# Teaching a nanobody to grip a small bacterial domain

The target is a secretin/TonB short N-terminal domain-containing protein from Gammaproteobacteria, and the sequence used here may be only one domain of it. Proteins with such domains are often found at the bacterial outer membrane.

The binder is a nanobody, a single antibody domain of 112 residues. Each variant below changes the best design so far, called the current lead, and replaces it only by scoring above it. Structures and rankings alike come from computation, not the bench, and may be mistaken.

Target sequence: MWKLVFSAVLSSSLLLNGCAPSQTSSIPDLGGNCDKIASYNIDFKRFDEVAQQLVHATGCMIETDLSKYGHIQPHRIRGTMSIRQALRIAIQGTPLKIIHEEKNKITIGQQ

Starting nanobody: EVQLVESGGGLVQAGGSLRLSCVASGINISNHYIAWYRQPPGNERDWVATIFGSDTRYADSVKGRFTVSRDNAKNTLYLQMNSLEPEDTATYYCWDLRNNIWGQGTLVTVSS

Predicted starting complex, target first:
């Protein structure tokens, strides 16, 4: 059972130069389950474990082929953020991309 | 070969109770994340409840009234629904994240 804890967000450490960092690409807010803010401290070795925790935390559907992608090692997630940002962090440096985003569902695959 | 079959839906008066079952075949539910969602008439599917290990989570609209549980020996996920309200009227589905498979659903109608 996973506990959600605080982790650092990108914006706080970048304020030393007087510029607020922007989020990595534009992160939509569609007013649904995928937009709920939660605290994460996730360092799983497999993407399927991360996907399970994120769905469990929010109810946001993650549509993907975990038989193919579940073994991919994700980037750790630490901080208070939406699942949309959490997924962007998790797939950094992996072949995975966000293909489509809906109010209650995010589709993940390869480009 | 992987199938999820929901059952236990029906017509019930407000304040009543139902127990839904989701029977899995082709997988062992102890190794899979399976969750309850519902689709009210004319609306999108919306999250109801999840169980992961011993931890359970619920949508705010059902907290305190619904309980998710599972029986690994029967390969079955349950949703106990108490104090039903007309707003709980929906087709109820279970979803297996790993295979991205939905059941066919079971209709719950709550009359006032």
């Amino acid at each position: 059972m996973w506990k959600l804890v605080f982790s650092a967000v990108l914006s706080s450490s970048l304020l030393l130069n007087g510029c607020a960092p922007s989020q990595t690409s534009s992160i939509p807010d569609l007013g649904g389950n995928c937009d709920k803010i939660a605290s994460y401290n996730i360092d799983f070795k497999r993407f399927d474990e991360v996907a399970q925790q994120l769905v469990h935390a929010t109810g946001c559907m993650i549509e993907t082929d975990l038989s193919k992608y579940g073994h991919i090692q994700p980037h750790r997630i630490r901080g208070t953020m939406s699942i949309r940002q959490a997924l962007r962090i998790a797939i950094q440096g992996t072949p995975l991309k966000i293909i489509h985003e809906e109010k209650n569902k995010i589709t993940i695959g390869q480009q | 070969e992987v199938q999820l079959v929901e059952s236990g839906g029906g017509l019930v008066q407000a304040g009543g109770s139902l127990r839904l079952s989701c029977v899995a075949s082709g997988i062992n539910i102890s190794n899979h994340y399976i969750a309850w969602y519902r689709q009210p008439p004319g609306n999108e599917r919306d999250w109801v409840a999840t169980i992961f290990g011993s931890d359970t989570r619920y949508a705010d609209s059902v907290k305190g009234r619904f309980t998710v549980s599972r029986d690994n020996a029967k390969n079955t996920l349950y949703l106990q629904m108490n104090s039903l309200e007309p707003e709980d009227t929906a087709t109820y589905y279970c979803w297996d994240l790993r295979n991205n498979i939905w059941g066919q659903g079971t209709l719950v109608t709550v009359s006032s």

Residues are numbered sequentially along each chain. The site on the target combines a helical face (Asp48, Ala51, Gln52, Val55, His56), a neighboring strand (Met61, Ile62, Glu63) and nearby loops. It is greasy in the middle, with polar and charged groups around it.

## p.Phe52Tyr + p.Asn100Asp

In the starting design, Phe52 in CDR2 lay against the target's Gln52 and His56, while Asn100 in CDR3 hydrogen-bonded to its Glu63. This variant changed both.

It is predicted to bind far more weakly, so the start remained the current lead. The model found no docked arrangement it could trust. One likely factor is Asp100, which would bring a negative charge toward the target's Glu63.

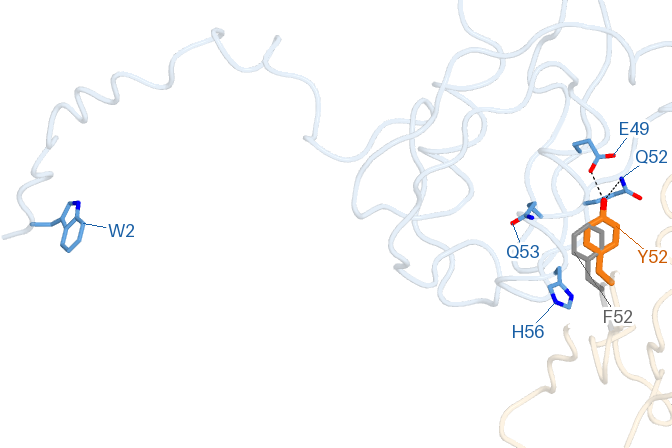
Close-up of p.Phe52Tyr near target residues Gln52, Gln53 and His56, with the old side chain gray, the new one orange and the target blue. The close-ups each come from a single predicted structure, whose polar contacts are dashed; the description keeps to bonds found in a majority of the models.

## p.Tyr33Leu + p.Asp55Phe

Tyr33 in CDR1 touched the target's Gln52, Val55 and His56 and hydrogen-bonded to His56. Asp55 in CDR2 also hydrogen-bonded to His56. Both became hydrophobic here.

The pair scores above the start and became the current lead. Leu33 kept all three neighbors without the hydrogen bonds, Phe55 only grazed His56, and the binder's Arg98 gained a hydrogen bond to Gln52. Leucine may suit the greasy surface at Val55, but this pair cannot show which substitution helped.

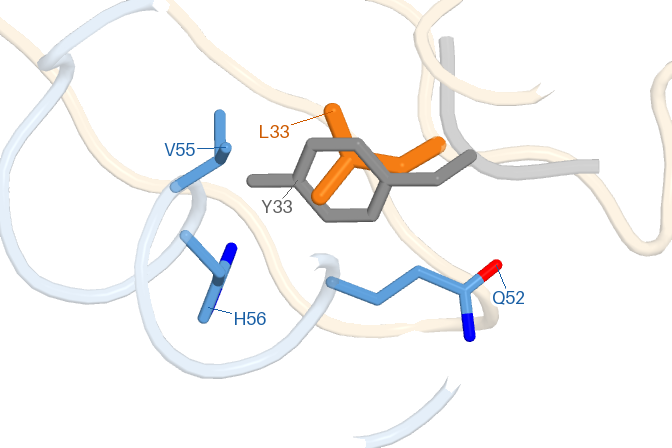
Close-up of p.Tyr33Leu beside target residues Gln52, Val55 and His56.

## p.Arg57Val + p.Arg98Tyr

Arg57 in CDR2 lay on the target's His56 and hydrogen-bonded to the backbone of His56 and Ala57. Arg98 in CDR3 formed a salt bridge with Asp48 and a hydrogen bond to Gln52.

Predicted affinity decreases sharply, and the lead stood. No reliable pose emerged. Tyrosine carries no positive charge to pair with Asp48, a probable part of the loss.

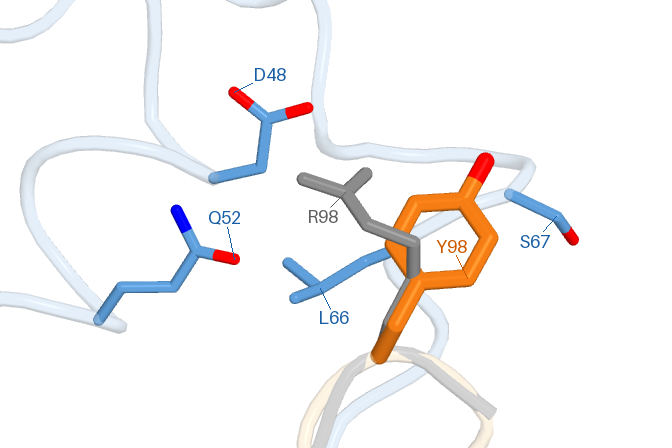
Close-up of p.Arg98Tyr, laid onto the earlier design's pose, near target residues Asp48, Gln52 and Leu66.

## p.His32Arg + p.Leu33Tyr

His32 in CDR1 had no steady contact with the target. Its neighbor Leu33 covered Gln52, Val55 and His56. This variant put arginine at 32 and restored the original tyrosine at 33.

By the score it is far inferior to the current lead, which was kept. With no dependable pose, the contacts cannot explain the drop or divide it between the two positions.

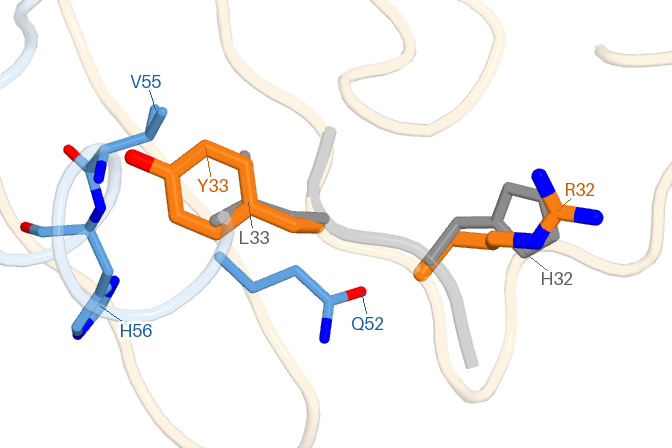
Close-up of p.His32Arg + p.Leu33Tyr, laid onto the earlier design's pose, near target residues Gln52, Val55 and His56.

## p.His32Ser + p.Leu33Tyr + p.Phe52Tyr + p.Phe55Asp

Here Tyr33 and Asp55 returned together, alongside new residues at 32 and 52. In the lead, His32 was idle, Leu33 covered Gln52, Val55 and His56, Phe52 lay on Gln52, and Phe55 grazed His56.

The variant scores far below the lead, which did not change. Yet its pose was clear: Tyr33 and Asp55 both hydrogen-bonded to His56, and Tyr52 touched Gln52 and His56. Arg98 lost its bond to Gln52 and sat near the target's like-charged Arg46. The added contacts do not account for the poor ranking.

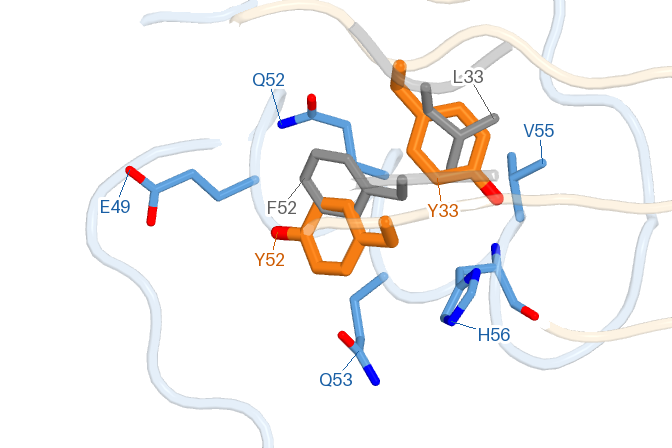
Close-up of p.Leu33Tyr + p.Phe52Tyr near target residues Gln52, Gln53, Val55 and His56.

## p.Leu33Tyr

This variant tested position 33 alone, replacing the leucine that rested on the target's Gln52, Val55 and His56.

It is predicted to bind much more weakly, and Leu33 stayed in the lead. Tyr33 still met Gln52 and His56 but no longer Val55, and Arg98 lost its hydrogen bond to Gln52. The likely reason is that leucine, smaller and wholly nonpolar, suits the surface around Val55 better than a bulky ring with a polar hydroxyl.

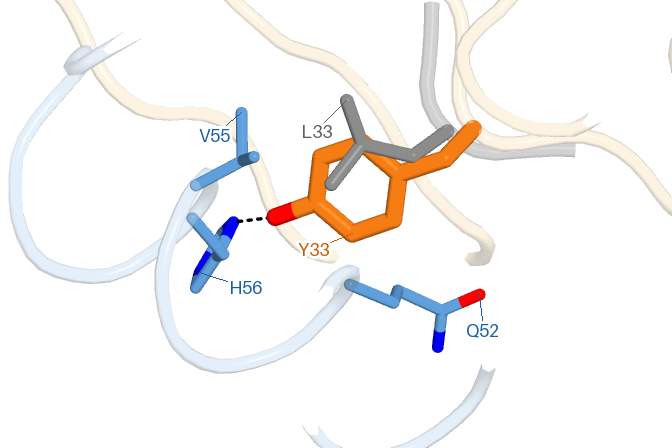
Close-up of p.Leu33Tyr beside target residues Gln52, Val55 and His56.

## p.Phe55Asp

Another single substitution returned position 55 to its original aspartate. Phe55 had only skimmed the target's His56.

Predicted affinity increases, and the variant became the current lead, now the start plus Leu33. Asp55 touched His56 and hydrogen-bonded to it. Thr50 also bonded to His56, and Leu33 bonded to Gln52 through its backbone, although Arg98 lost its bond to Gln52. Polar, acidic aspartate probably suits histidine better here than phenylalanine. The gain in the earlier pair therefore seems to have come from Leu33, not Phe55.

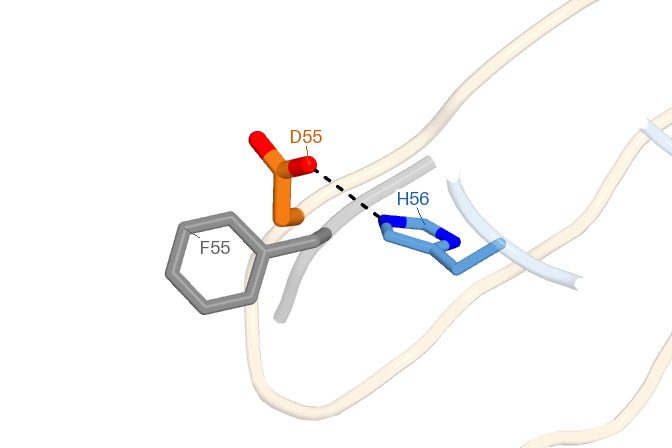
Close-up of p.Phe55Asp beside target residue His56.

## p.Trp95Gly

Trp95 in CDR3 covered the target's Val55, Met61 and Ile62, bridging helix and strand. Glycine replaced it.

The variant is far inferior by the score, leaving the lead in place. The model could not settle on a pose. Glycine has no side chain to cover those three hydrophobic residues, which probably explains much of the loss.

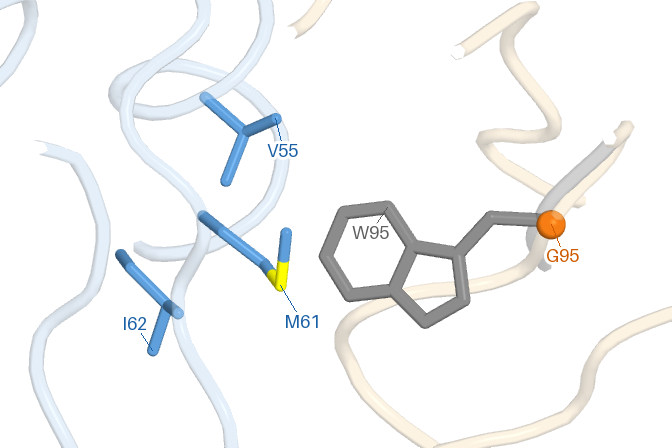
Close-up of p.Trp95Gly, laid onto the earlier design's pose, near target residues Val55, Met61 and Ile62.

## p.Phe52Gly

Phe52 touched the target's Gln52, Gln53 and His56. This variant removed its side chain.

It scores far below the lead, so Phe52 was retained. Gly52 merely brushed His56. Leu33 lost its contact with Val55 and its backbone bond to Gln52, and Thr50 lost its bond to His56. A new backbone bond from Arg45 to the target's Asn104 did not compensate. The aromatic ring likely supplies contact area that glycine cannot.

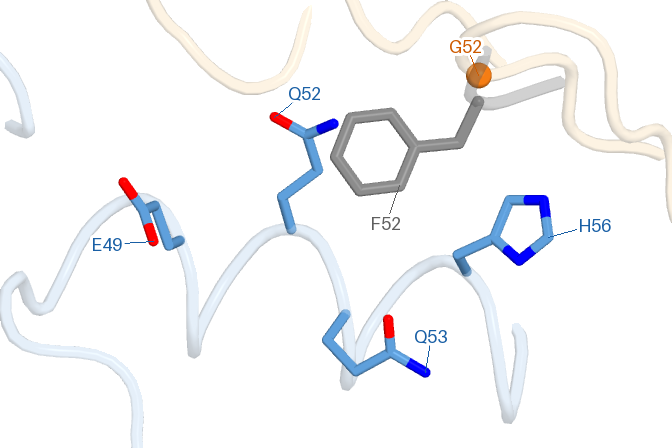
Close-up of p.Phe52Gly near target residues Gln52, Gln53 and His56.

## p.Asn31Phe + p.Leu33Met + p.Arg57His + p.Arg98Gln

Asn31 grazed the target's Gln52, Leu33 covered Gln52, Val55 and His56, and Arg57 lay on His56. Arg98 formed salt bridges with Asp48 and Glu49.

Binding is predicted to be far weaker, and the lead held. No trustworthy pose was found. Uncharged Gln98 would give up both salt bridges, a plausible contributor, though four substitutions came together.

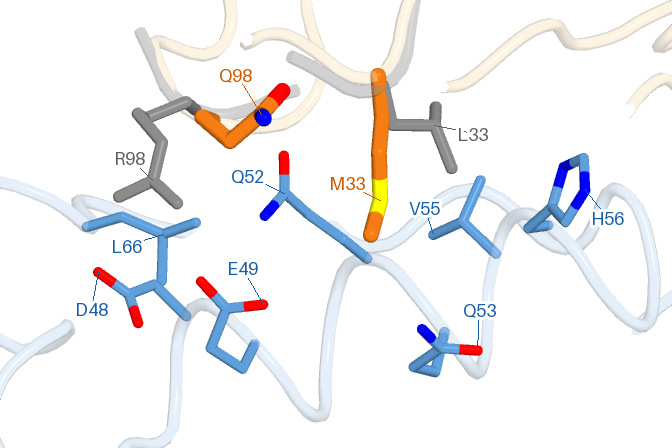
Close-up of p.Leu33Met + p.Arg98Gln, laid onto the earlier design's pose, near target residues Asp48, Glu49, Gln52 and Val55.

## p.Arg57His + p.Leu97Pro

Arg57 again started on the target's His56. Leu97 in CDR3 nestled among Ala51, Gln52, Val55, Ile62 and Leu66.

Predicted affinity decreases greatly, so neither substitution was kept. The pose was too uncertain to read. Proline is smaller than leucine and restricts the backbone, which may have disturbed CDR3, but histidine at 57 could also have contributed.

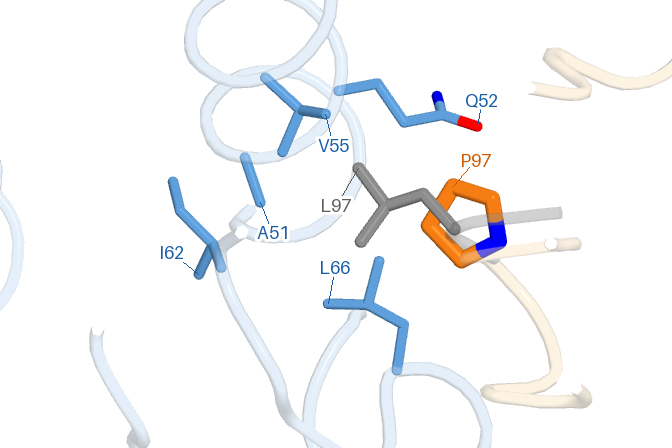
Close-up of p.Leu97Pro near target residues Ala51, Gln52, Val55, Ile62 and Leu66.

## p.Thr50His + p.Trp95Val + p.Leu97Ile + p.Arg98His

Thr50 hydrogen-bonded to the target's His56. Trp95 and Leu97 covered its hydrophobic center, and Arg98 paired with Asp48 and Glu49.

This variant ranks far below the lead, which was unchanged. The model gave no firm pose. Valine offers much less surface than tryptophan, one likely weakness among four simultaneous changes.

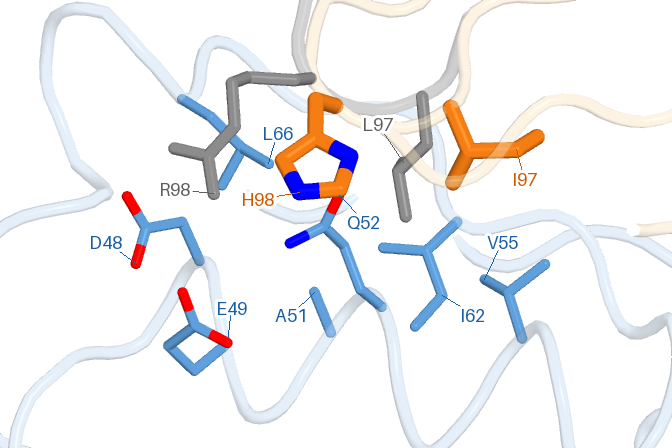
Close-up of p.Leu97Ile + p.Arg98His, laid onto the earlier design's pose, near target residues Asp48, Glu49, Val55 and Leu66.

## p.His32Arg + p.Leu33Glu

His32 barely met the target's Gln52, while Leu33 touched Gln52, Val55 and His56. Both positions received charged residues.

The variant is predicted to bind far more weakly and was not carried forward. Its pose was unreliable. Glu33 would place a charge where leucine had faced hydrophobic Val55, a probable penalty, though Arg32 may share the blame.

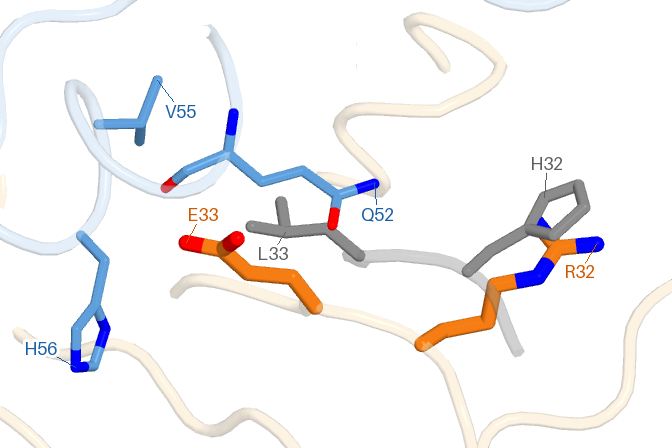
Close-up of p.His32Arg + p.Leu33Glu near target residues Gln52, Val55 and His56.

## p.Ile51Gly + p.Phe52Ser + p.Arg57Asn + p.Arg98Leu

Ile51 grazed the target's His56. Phe52 covered Gln52, Gln53 and His56, Arg57 lay on His56, and Arg98 held Asp48 and Glu49.

By the score, this variant is far inferior, and the lead remained. No pose could be trusted. Leu98 cannot form a salt bridge and Ser52 is much smaller than phenylalanine. Either could matter, but the combination hides their shares.

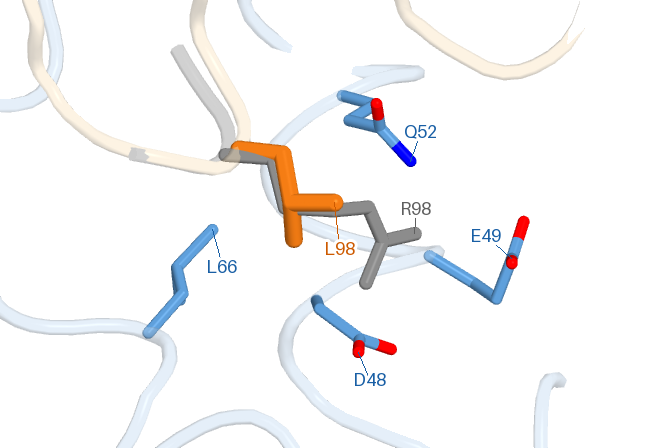
Close-up of p.Arg98Leu, laid onto the earlier design's pose, near target residues Asp48, Glu49, Gln52 and Leu66.

## p.Leu33Ser + p.Ile51Arg + p.Phe52Met + p.Thr56Ser

Leu33 and Phe52 made broad contacts with the target's Gln52 and His56, and Leu33 also reached Val55. Ile51 and Thr56 just skimmed His56.

Predicted affinity falls sharply, so the lead was kept. The docked arrangement was unclear. Small, polar Ser33 probably covers Val55 poorly, but the effect of each substitution remains unknown.

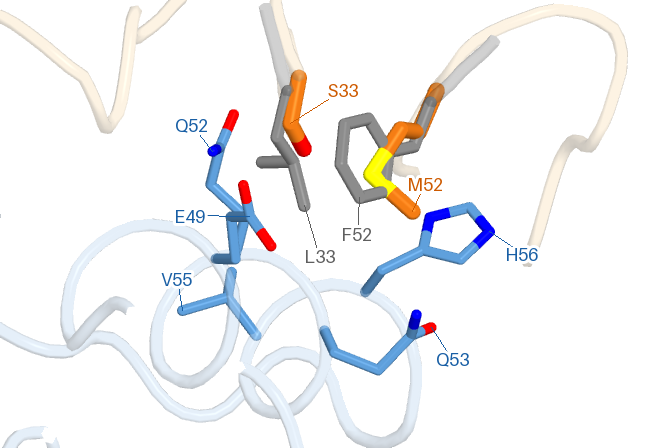
Close-up of p.Leu33Ser + p.Phe52Met near target residues Gln52, Gln53, Val55 and His56.

## p.Asn28Thr + p.Ile34Met + p.Arg57Asn + p.Asn99Ser

Only Arg57 among these four positions had steady contact with the target, resting on His56. Positions 28 and 34 are in CDR1, and 99 is in CDR3.

The variant scores above the lead and replaced it, with all four substitutions carried forward. Asn57 hydrogen-bonded to the backbone of His56 and Ala57. Arg98 regained its bond to Gln52, and Arg45 bonded to Asn104 through its backbone. Asn57's short, polar side chain may fit well, but the other three could have helped indirectly.

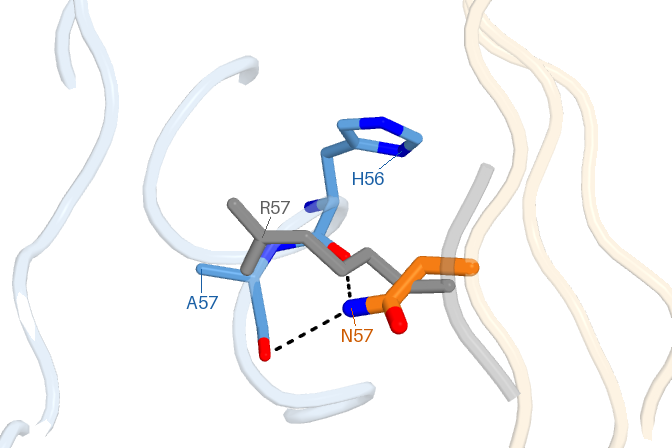
Close-up of p.Arg57Asn beside target residues His56 and Ala57.

## p.Leu33Tyr + p.Asp55His + p.Asn57Tyr + p.Trp95Leu

Leu33 and Trp95 covered hydrophobic parts of the target, Asp55 bonded to His56, and Asn57 bonded to the backbone of His56 and Ala57.

This variant is predicted to bind far more weakly, leaving the lead intact. No convincing pose appeared. Tyr33 had already ranked poorly alone, so it may well have contributed, along with the smaller Leu95.

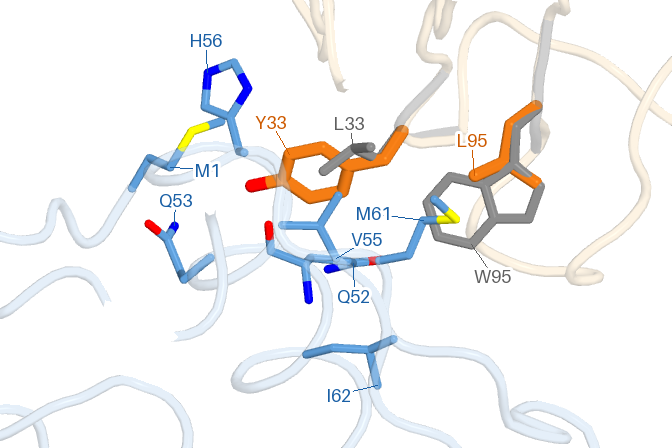
Close-up of p.Leu33Tyr + p.Trp95Leu, laid onto the earlier design's pose, near target residues Gln52, Val55, His56, Met61 and Ile62.

## p.Leu33Met

This single substitution exchanged one flexible hydrophobic residue for another where Leu33 touched the target's Gln52, Val55 and His56.

The score was essentially level, and the lead kept its leucine. Met33 held the same three neighbors and added a backbone bond to Gln52. Elsewhere, Asp46 lost its bond to Asn33 and Trp95 its contact with Val55, while Arg98 gained a salt bridge with Glu49. Similar size and polarity probably make the two residues interchangeable here.

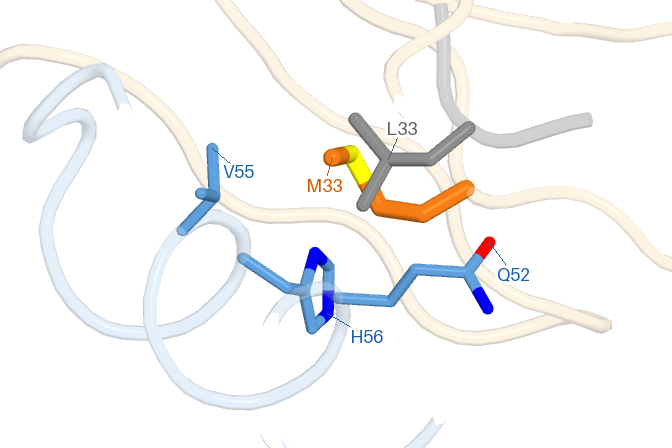
Close-up of p.Leu33Met beside target residues Gln52, Val55 and His56.

## p.Leu33Ile + p.Phe52Tyr

Leu33 touched the target's Gln52, Val55 and His56, and Phe52 touched Gln52 and His56. This variant altered both.

It is inferior by the score, so the lead stood. Ile33 reached only Gln52, and Tyr52 only His56. That shrinking contact area probably explains the result, without separating the two substitutions.

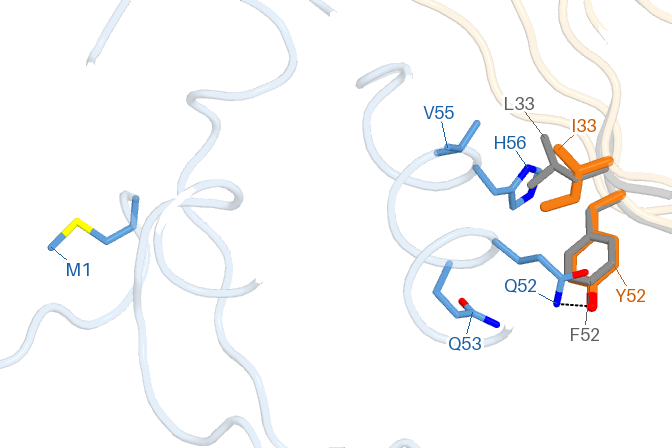
Close-up of p.Leu33Ile + p.Phe52Tyr near target residues Gln52, Gln53, Val55 and His56.

## The final lead

The best design overall is the variant that introduced Asn57, with Leu33 carried from earlier. It differs from the start by p.Asn28Thr, p.Tyr33Leu, p.Ile34Met, p.Arg57Asn and p.Asn99Ser, and is predicted to bind far more tightly.

Final nanobody: EVQLVESGGGLVQAGGSLRLSCVASGITISNHLMAWYRQPPGNERDWVATIFGSDTNYADSVKGRFTVSRDNAKNTLYLQMNSLEPEDTATYYCWDLRSNIWGQGTLVTVSS

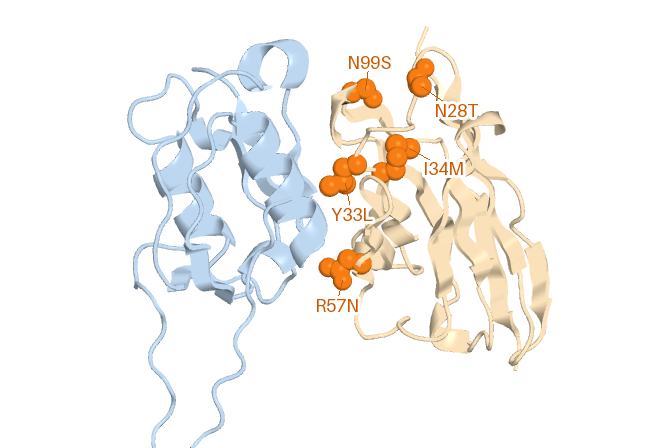
The whole final complex, with the target pale blue, the binder pale orange and the side chains that differ from the start shown as orange spheres.

## What this target wants from a binder

The predictions favor a hydrophobic center with polar contacts around it. At binder position 33, a flexible, nonpolar side chain works best: leucine and methionine ranked level, while tyrosine alone was much worse. Serine, glutamate and isoleucine fared poorly too, but always with other changes.

Large side chains matter at 52 and 95. Losing either Phe52 or Trp95 to glycine was heavily penalized. Tyrosine at 52 never appeared in a successful variant, though it was never tested alone. Leu97 fills the groove near the target's Val55 and Leu66, and its replacements failed only in combinations.

Around His56, Asp55 is clearly favored over phenylalanine. Asn57 looks promising, but it arrived with three other substitutions in the final lead and also appeared in a failed combination. Arg98 is best kept as a positive partner for Asp48: every variant that replaced it ranked far lower, always alongside other changes.

The things to avoid, then, are tyrosine at 33, glycine at 52 or 95, and phenylalanine at 55. More cautiously, so are a charge at 33 and the loss of Arg98's positive charge. More contacts did not always mean a better ranking, so a fuller interface alone is weak evidence.